# Side-chain changes in a minibinder against a DUF3592 domain-containing protein

A phenylalanine stands out among the alanines, valines and isoleucines of a nonpolar helix in the target, a DUF3592 domain-containing protein from Nitrobacteraceae. The site combines this helix with nearby loops and a more polar patch of strands.

Target sequence: MRWAVVIVAVGAFGIAIYDQYDKGANYQRVDARISSVNDQCYLEKVERGVITKTTFTSDLTRCETAELLRKEHPKWQGYHVMHKIEVRVVYVSPVDGATHQSSLQMSYFPNGKPLRAGDVLPVLASKTKAETTRSI

Starting minibinder, 86 residues: SFEADVREVLEDIALLQMAHDLFQNFYDDADNDGPSEDSNRRMRIATVFLGFLDTLLKFKAEELKKLGKYAKKHGLTSIFERLLNQ

Predicted starting complex, target first:
């Protein structure tokens, strides 16, 4: 059992290091333009034991509905409203020099300022797949 | 020894918790990149590892529980509680 724990831990750190290297080597920072923003919500409760953590979530819904459920429905006692903000972007890919679209998601707006269509958002554009982006 | 066994289990739990946090962050990063073949693949990889880590943590929690019962039975409760509070 202990050797399995060590193997898993070493593997986890190796994967994390590789992913950071991959982001640096195979992606390029570009300024994308936001084409749309869609802010949805869900309810989340985290129960922590001494050793383990269990997370309970609802389906995505309108943020107004999530707040109402949290405040008034007994089923959702102890839950918190979380955001899942979909930001669709357009950017010029370094692969072909052409315009492509992608989407990103976030839990909160950067610096607390809402993003709007037309705003510039830096993203990591793939150097090998024109249609692929990652968050910074 | 009993102390060594308890320390070993606690070290394993700490390491598994760190790995679980790492893979939760890896999953969340993939989810934040929106749907794509690449992000879905990364989420699938993370889901498999999170499942393994959850199982190992459950097993280690049972090992720790058994050590707690042993400590109660053999008058080692103060040592056990001291090690948990380090």
């Amino acid at each position: 059992m202990r050797w399995a724990v060590v193997i898993v831990a070493v593997g986890a750190f190796g994967i994390a290091i590789y992913d950071q290297y991959d982001k640096g080597a195979n992606y390029q920072r570009v300024d994308a333009r936001i084409s749309s923003v869609n802010d949805q919500c869900y309810l989340e409760k985290v129960e922590r034991g001494v050793i383990t953590k269990t997370t309970f979530t609802s389906d995505l819904t309108r943020c107004e509905t999530a707040e109402l459920l949290r405040k008034e429905h007994p089923k959702w006692q102890g839950y918190h409203v979380m955001h899942k903000i979909e930001v669709r972007v357009v950017y010029v890919s370094p692969v072909d020099g052409a315009t492509h679209q992608s989407s990103l998601q976030m839990s909160y707006f950067p610096n607390g300022k809402p993003l709007r269509a037309g705003d510039v958002l830096p993203v990591l554009a793939s150097k090998t797949k024109a249609e692929t982006t990652r968050s910074i | 020894s009993f102390e060594a066994d308890v320390r070993e289990v606690l070290e394993d739990i700490a390491l598994l918790q760190m790995a679980h946090d790492l893979f939760q962050n890896f999953y969340d990063d993939a989810d934040n990149d929106g749907p794509s073949e690449d992000s879905n693949r990364r989420m699938r990889i993370a889901t498999v590892f999170l499942g393994f880590l959850d199982t190992l943590l459950k097993f280690k929690a049972e090992e720790l529980k058994k050590l707690g019962k042993y400590a109660k039975k053999h008058g080692l409760t103060s040592i056990f509680e001291r090690l948990l509070n380090q």

In the starting design, the binder's first helix presents acidic residues to target R2, nonpolar residues to the stretch from target V5 to I15, and aspartates to target K84 and R134. Its second helix adds further nonpolar contact. All structures and binding changes described here are computational predictions rather than observations. Each candidate is made from, and compared with, the current lead, meaning the best design so far. Changes are always to the binder.

(1) After D to K at position 38 and L to K at position 56, the binder is predicted to show a large loss in affinity relative to the current lead. Both positions lie in the second helix, where D38 grazes target Y27 and L56 rests against target M1. The candidate cannot be placed reliably, so its contacts are unknown. Added positive charge may suit this lysine- and arginine-bearing site poorly, but neither change is tested alone.

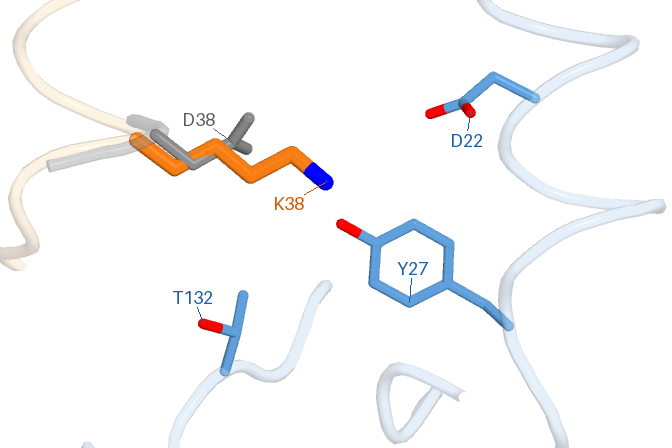
D to K at position 38, overlaid on the earlier design's pose, with the old side chain gray, the new one orange, and target D22, Y27 and T132 blue. The close-ups each come from a single predicted structure, whose polar contacts are dashed; the text follows the consensus of the predictions, so the two can differ.

(2) Versus the current lead, the candidate with L to Y at position 53 is predicted to be the stronger binder. In the second helix, leucine touches target V8, whereas tyrosine finds no stable partner. Binder F23, however, gains contact with target V8 and G11, and binder L56 with target A4, so the larger ring may help by resettling its neighbours. This candidate becomes the current lead.

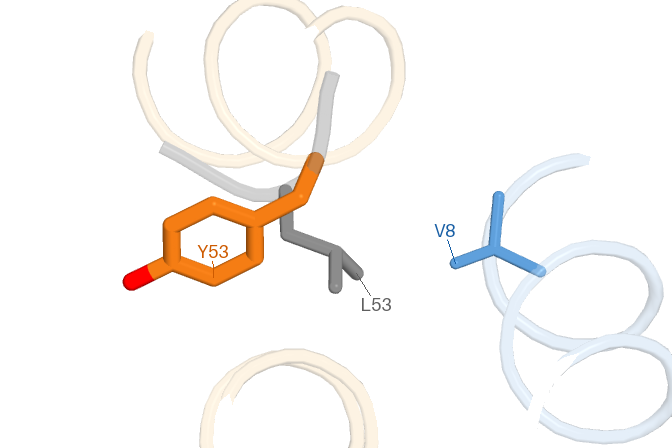
L to Y at position 53, beside target V8.

(3) If L to T at position 22 and F to M at position 23 go ahead, the current lead is expected to be outperformed. In the first helix, T22 keeps leucine's contacts with target A12 and F13, while M23 meets target A12 and I15 instead of V8, G11 and A12. Binder L15 shifts from target V5 toward F13, and binder A19 reaches target A9, although some second-helix contacts lapse. Slimmer side chains may let the helices nest more closely. Both changes are carried forward, with the credit shared.

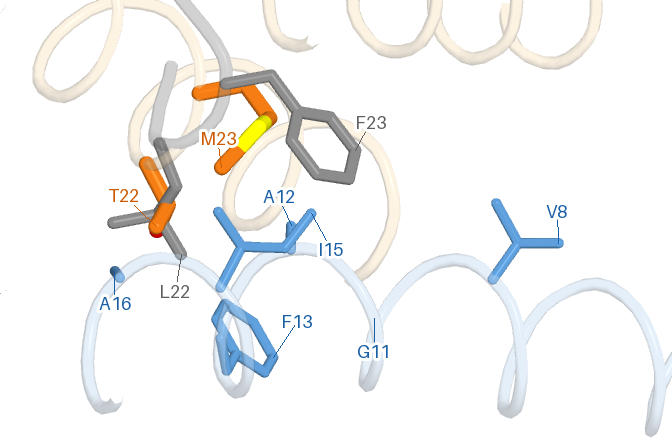
L to T at position 22 and F to M at position 23, with target V8, A12, F13 and I15.

(4) The candidate with D to H at position 33 and R to W at position 42 binds far worse, by prediction. H33 hydrogen-bonds to target R134 but lacks aspartate's salt bridge to it and bond to the target S135 backbone. In the second helix, W42 lies against target Y18, whereas arginine sits by R134. Binder D31 also loses its salt bridge to target K84. New salt bridges elsewhere apparently do not compensate for disturbing this polar patch.

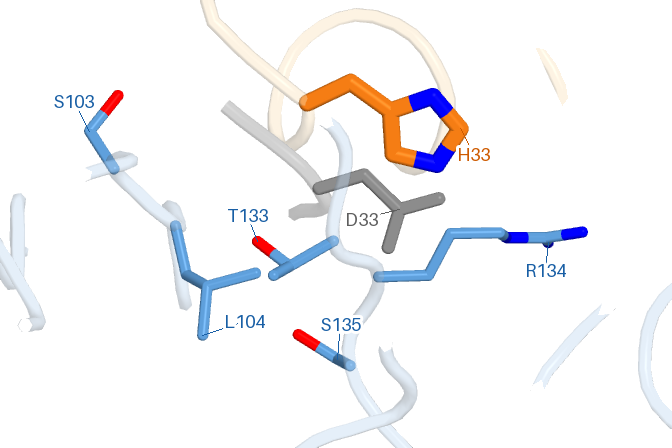
D to H at position 33, with target T133, R134 and S135.

(5) After D to E at both positions 31 and 33, the binder shows a large computed loss in affinity. These residues sit late in the first helix. E31 gives up the salt bridge to target K84 and only brushes Q105. E33 still pairs with target R134 but loses the hydrogen bond to the target S135 backbone. Since charge is conserved, the extra side-chain length probably spoils the geometry at one or both positions.

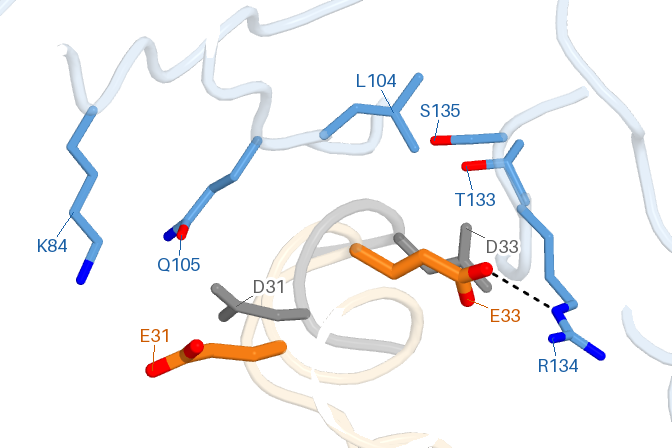
D to E at positions 31 and 33, with target K84, Q105, R134 and S135.

(6) Versus the current lead, the candidate with L to Y at position 15 and M to D at position 23 is modelled as much the weaker binder. In the lead, L15 lies against target V6, A9 and F13, and M23 against target A12 and I15. No dependable arrangement emerges for the candidate. Burying a charged aspartate against nonpolar residues is usually costly, and tyrosine may crowd the helix, so either could be responsible.

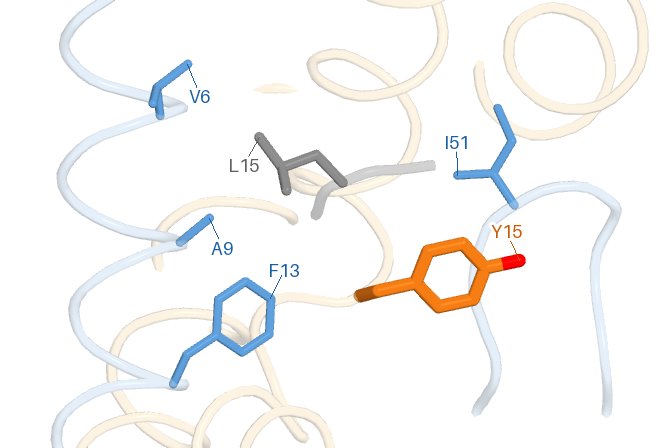
L to Y at position 15, overlaid on the earlier design's pose, with target V6, A9, F13 and I51.

(7) With M to W at position 18, the current lead is expected to remain the better binder. Both side chains reach target F13 from the first helix, but with tryptophan present, binder L15 and T22 lose their hold on that ring. The bulky indole seems to keep its own contact at its neighbours' expense.

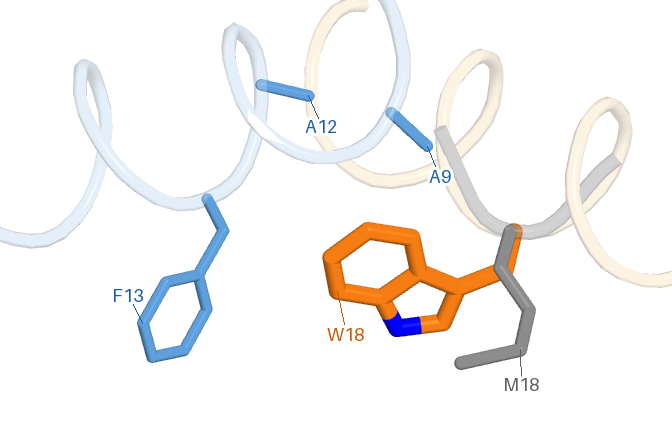
M to W at position 18, with target A9, A12 and F13.

(8) The candidate with F to A at position 52 is predicted to bind about as well as the current lead. Phenylalanine in the second helix touches target V8, while alanine makes no lasting contact. The ring therefore appears dispensable, perhaps because other binder residues also cover that valine. The lead is unchanged.

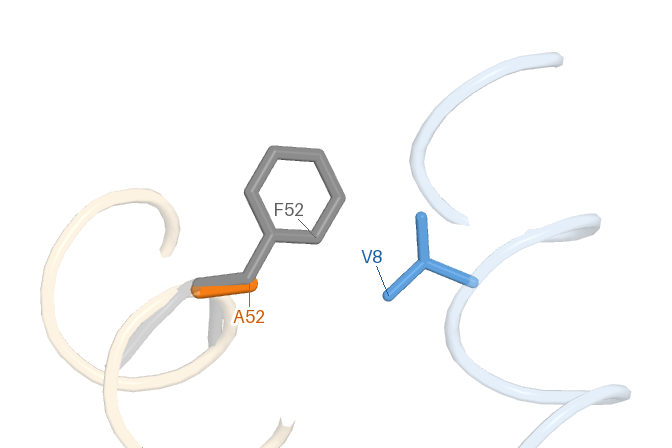
F to A at position 52, beside target V8.

(9) After M to S at both positions 18 and 23, predicted affinity falls far below that of the current lead. M18 rests on target F13 and M23 on target A12 and I15, whereas the serines scarcely reach F13 and A12, respectively. Binder L15 also slips from target F13 toward V5. Short polar side chains probably leave this nonpolar face poorly covered, though their separate costs are unknown.

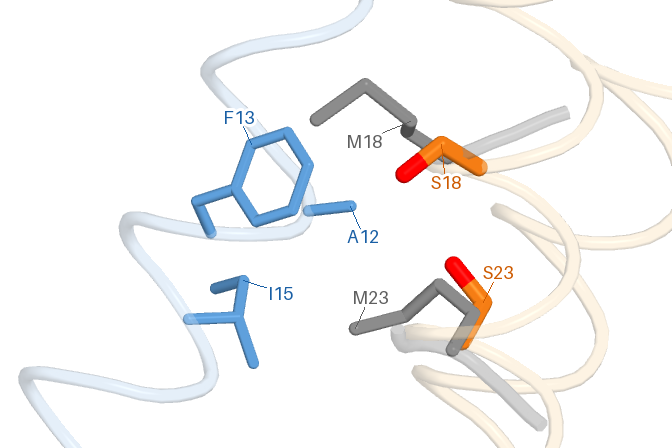
M to S at positions 18 and 23, with target A12, F13 and I15.

(10) Against the current lead, the candidate with A to M at position 19 is computed to be a far weaker binder. Alanine, midway along the first helix, sits against target A9. Methionine keeps that contact and extends to target F13, but binder L15 and M18 lose that ring, and binder D12 loses target V5. The likely reading is that a long side chain here wedges the helices apart.

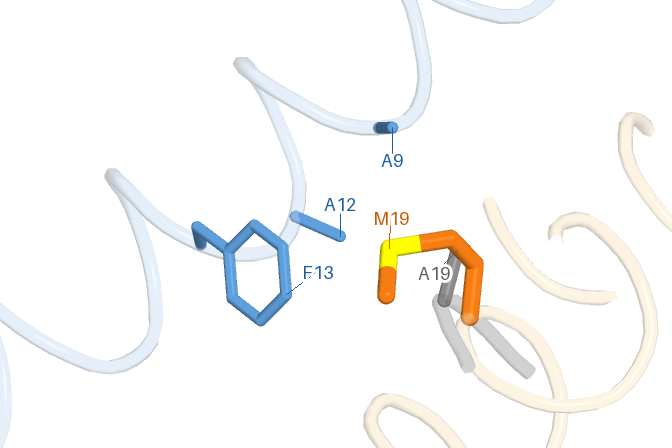
A to M at position 19, with target A9, A12 and F13.

(11) If L to P at position 16 and F to A at position 52 are made together, the current lead is predicted to stay the better binder. P16 retains leucine's contact with target V5, and A52 again leaves target V8. Binder E8 and D12 lose their packing against target R2 and V5, respectively. Because the alanine alone is neutral, proline is the likelier cause, plausibly because it lacks a backbone hydrogen-bond donor and distorts the first helix.

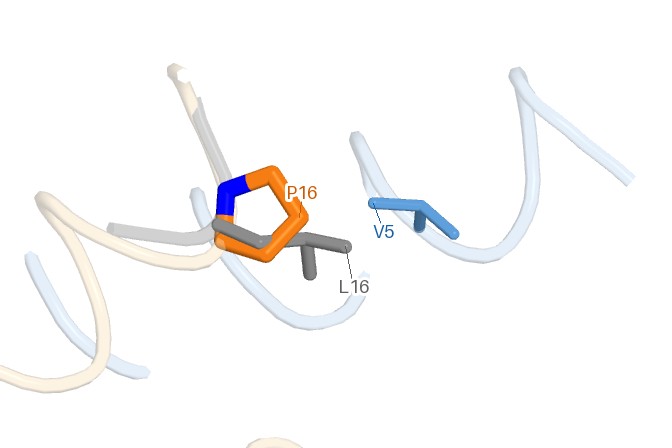
L to P at position 16, beside target V5.

(12) The candidate with D to R at position 12 binds about equally well, as modelled. Aspartate, early in the first helix, forms a salt bridge with target R2 and touches target V5. Arginine abandons R2 and lies along target V5 and V6. Its long aliphatic stem may repay the lost pairing, or that pairing may be worth little. The change is not kept.

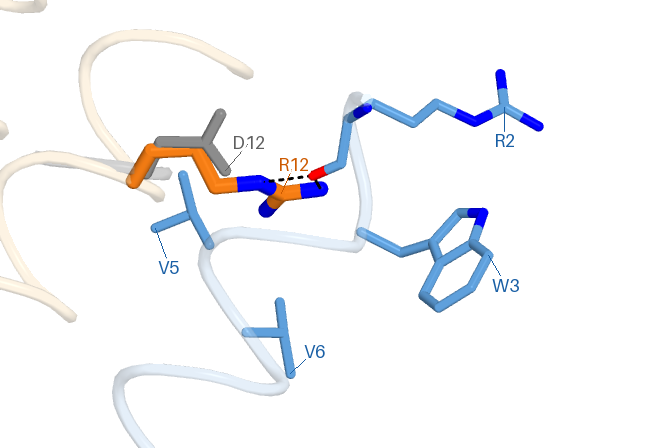
D to R at position 12, with target R2, W3, V5 and V6.

(13) After E to Y at position 11, the binder shows predicted parity in affinity with the current lead. Glutamate's salt bridge to target R2 gives way to a glancing touch from tyrosine. Binder E8 and D12 remain close by, which may make a single acid expendable, and a new salt bridge from binder D29 to target R134 could also compensate. The lead stands.

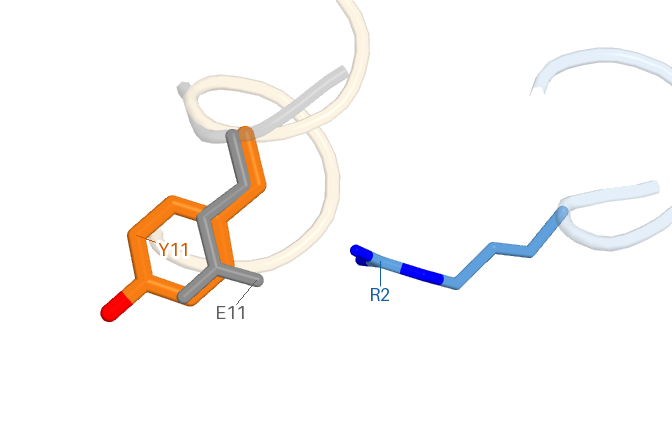
E to Y at position 11, beside target R2.

(14) Versus the current lead, the candidate with R to N at position 42 and Y to L at position 53 is predicted to be the stronger binder. R42 presses against the like-charged target R134, whereas neutral N42 only skims target D19. Y53, which in this lead touches target V8, A9 and A12 and hydrogen-bonds to the backbone there, reverts to a leucine against V8. Binder A19 gains target F13, and binder D38 pairs with target K129. Relief of repulsion is a plausible cause, since tyrosine is earlier preferred at position 53, but asparagine is not tested alone. Both changes are carried forward.

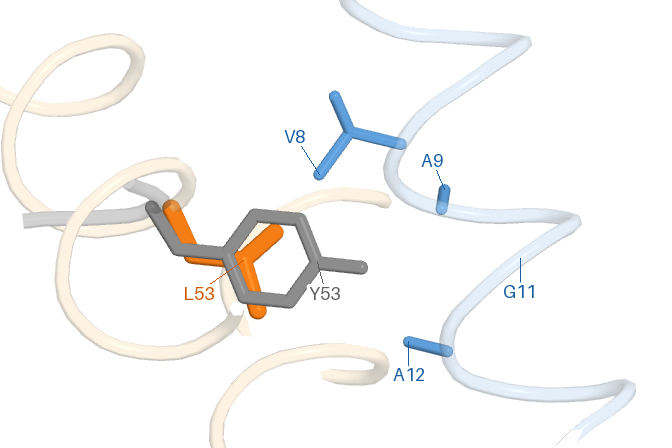
Y to L at position 53, with target V8, A9, G11 and A12.

(15) If F to I at position 52 and K to L at position 60 go ahead, the current lead is expected to be matched. Isoleucine preserves the contact with target V8, at a position that also tolerates alanine. Further along the second helix, K60 is only marginally near target M1 and V5, as L60 is to V5. Both positions appear permissive, and neither change is retained.

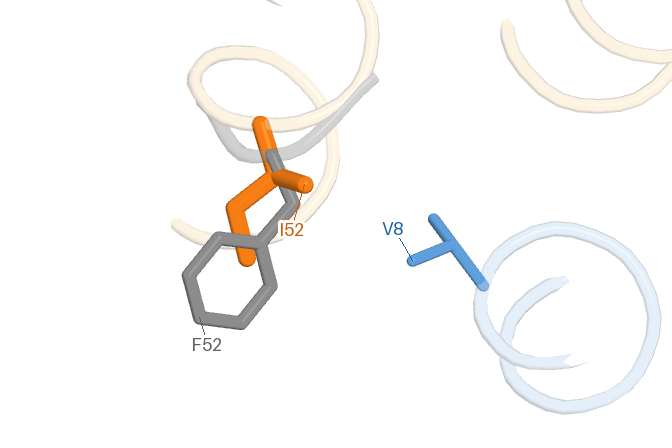
F to I at position 52, beside target V8.

(16) The candidate with N to E at position 32 and A to S at position 61 binds about as well as the current lead, by prediction. Like asparagine, E32 lies against target Q105 and hydrogen-bonds to target Q105 and S135 through its backbone, which probably explains the tolerance. In the second helix, S61 meets target I51 more fully than alanine does, without evident benefit. The lead stays in place.

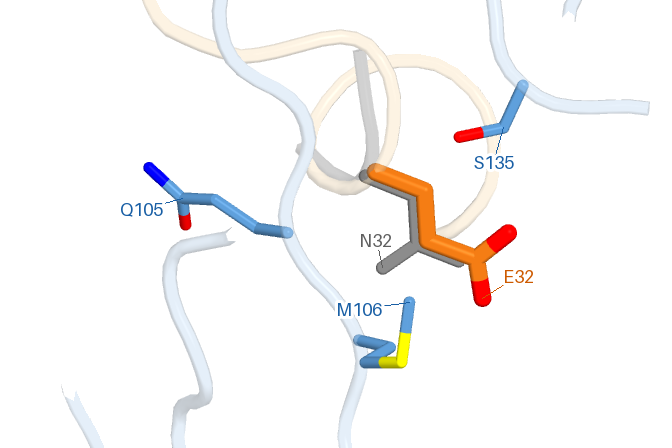
N to E at position 32, with target Q105, M106 and S135.

The best design overall is candidate 14, which is predicted to bind far better than the start and has a confidently modelled interface. Its net changes are L to T at position 22, F to M at position 23 and R to N at position 42.

Final sequence: SFEADVREVLEDIALLQMAHDTMQNFYDDADNDGPSEDSNRNMRIATVFLGFLDTLLKFKAEELKKLGKYAKKHGLTSIFERLLNQ

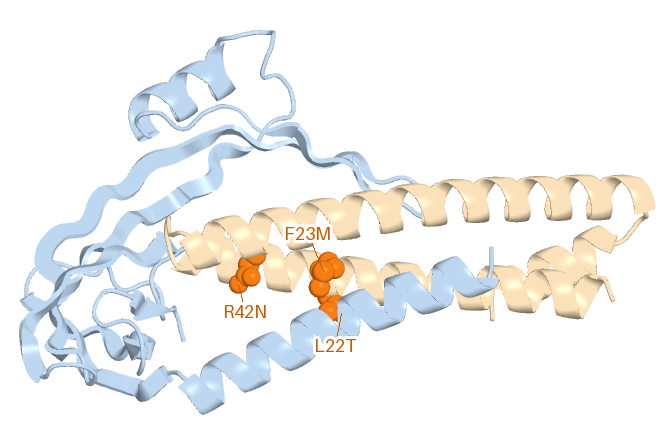
The whole final complex, with the target pale blue, the binder pale orange, and side chains that differ from the start as orange spheres.

For this target, the predictions favor a close, uncrowded fit along the nonpolar helix. Binder L15, M18 and T22 surround target F13 with moderately sized side chains, position 19 stays small, and a flexible M23 covers target A12 and I15, supported by binder F26 and F49. At the polar patch, they favor short aspartates at positions 31 and 33 facing target K84 and R134, and probably a small neutral residue at position 42. Binder positions 11, 12, 32, 52, 60 and 61 tolerate the changes tried. The predictions argue against added bulk at position 18 or 19 and proline at position 16. On the evidence of paired changes only, they also disfavor short polar residues at position 23, replacing the aspartates at positions 31 and 33, and lysines at positions 38 and 56.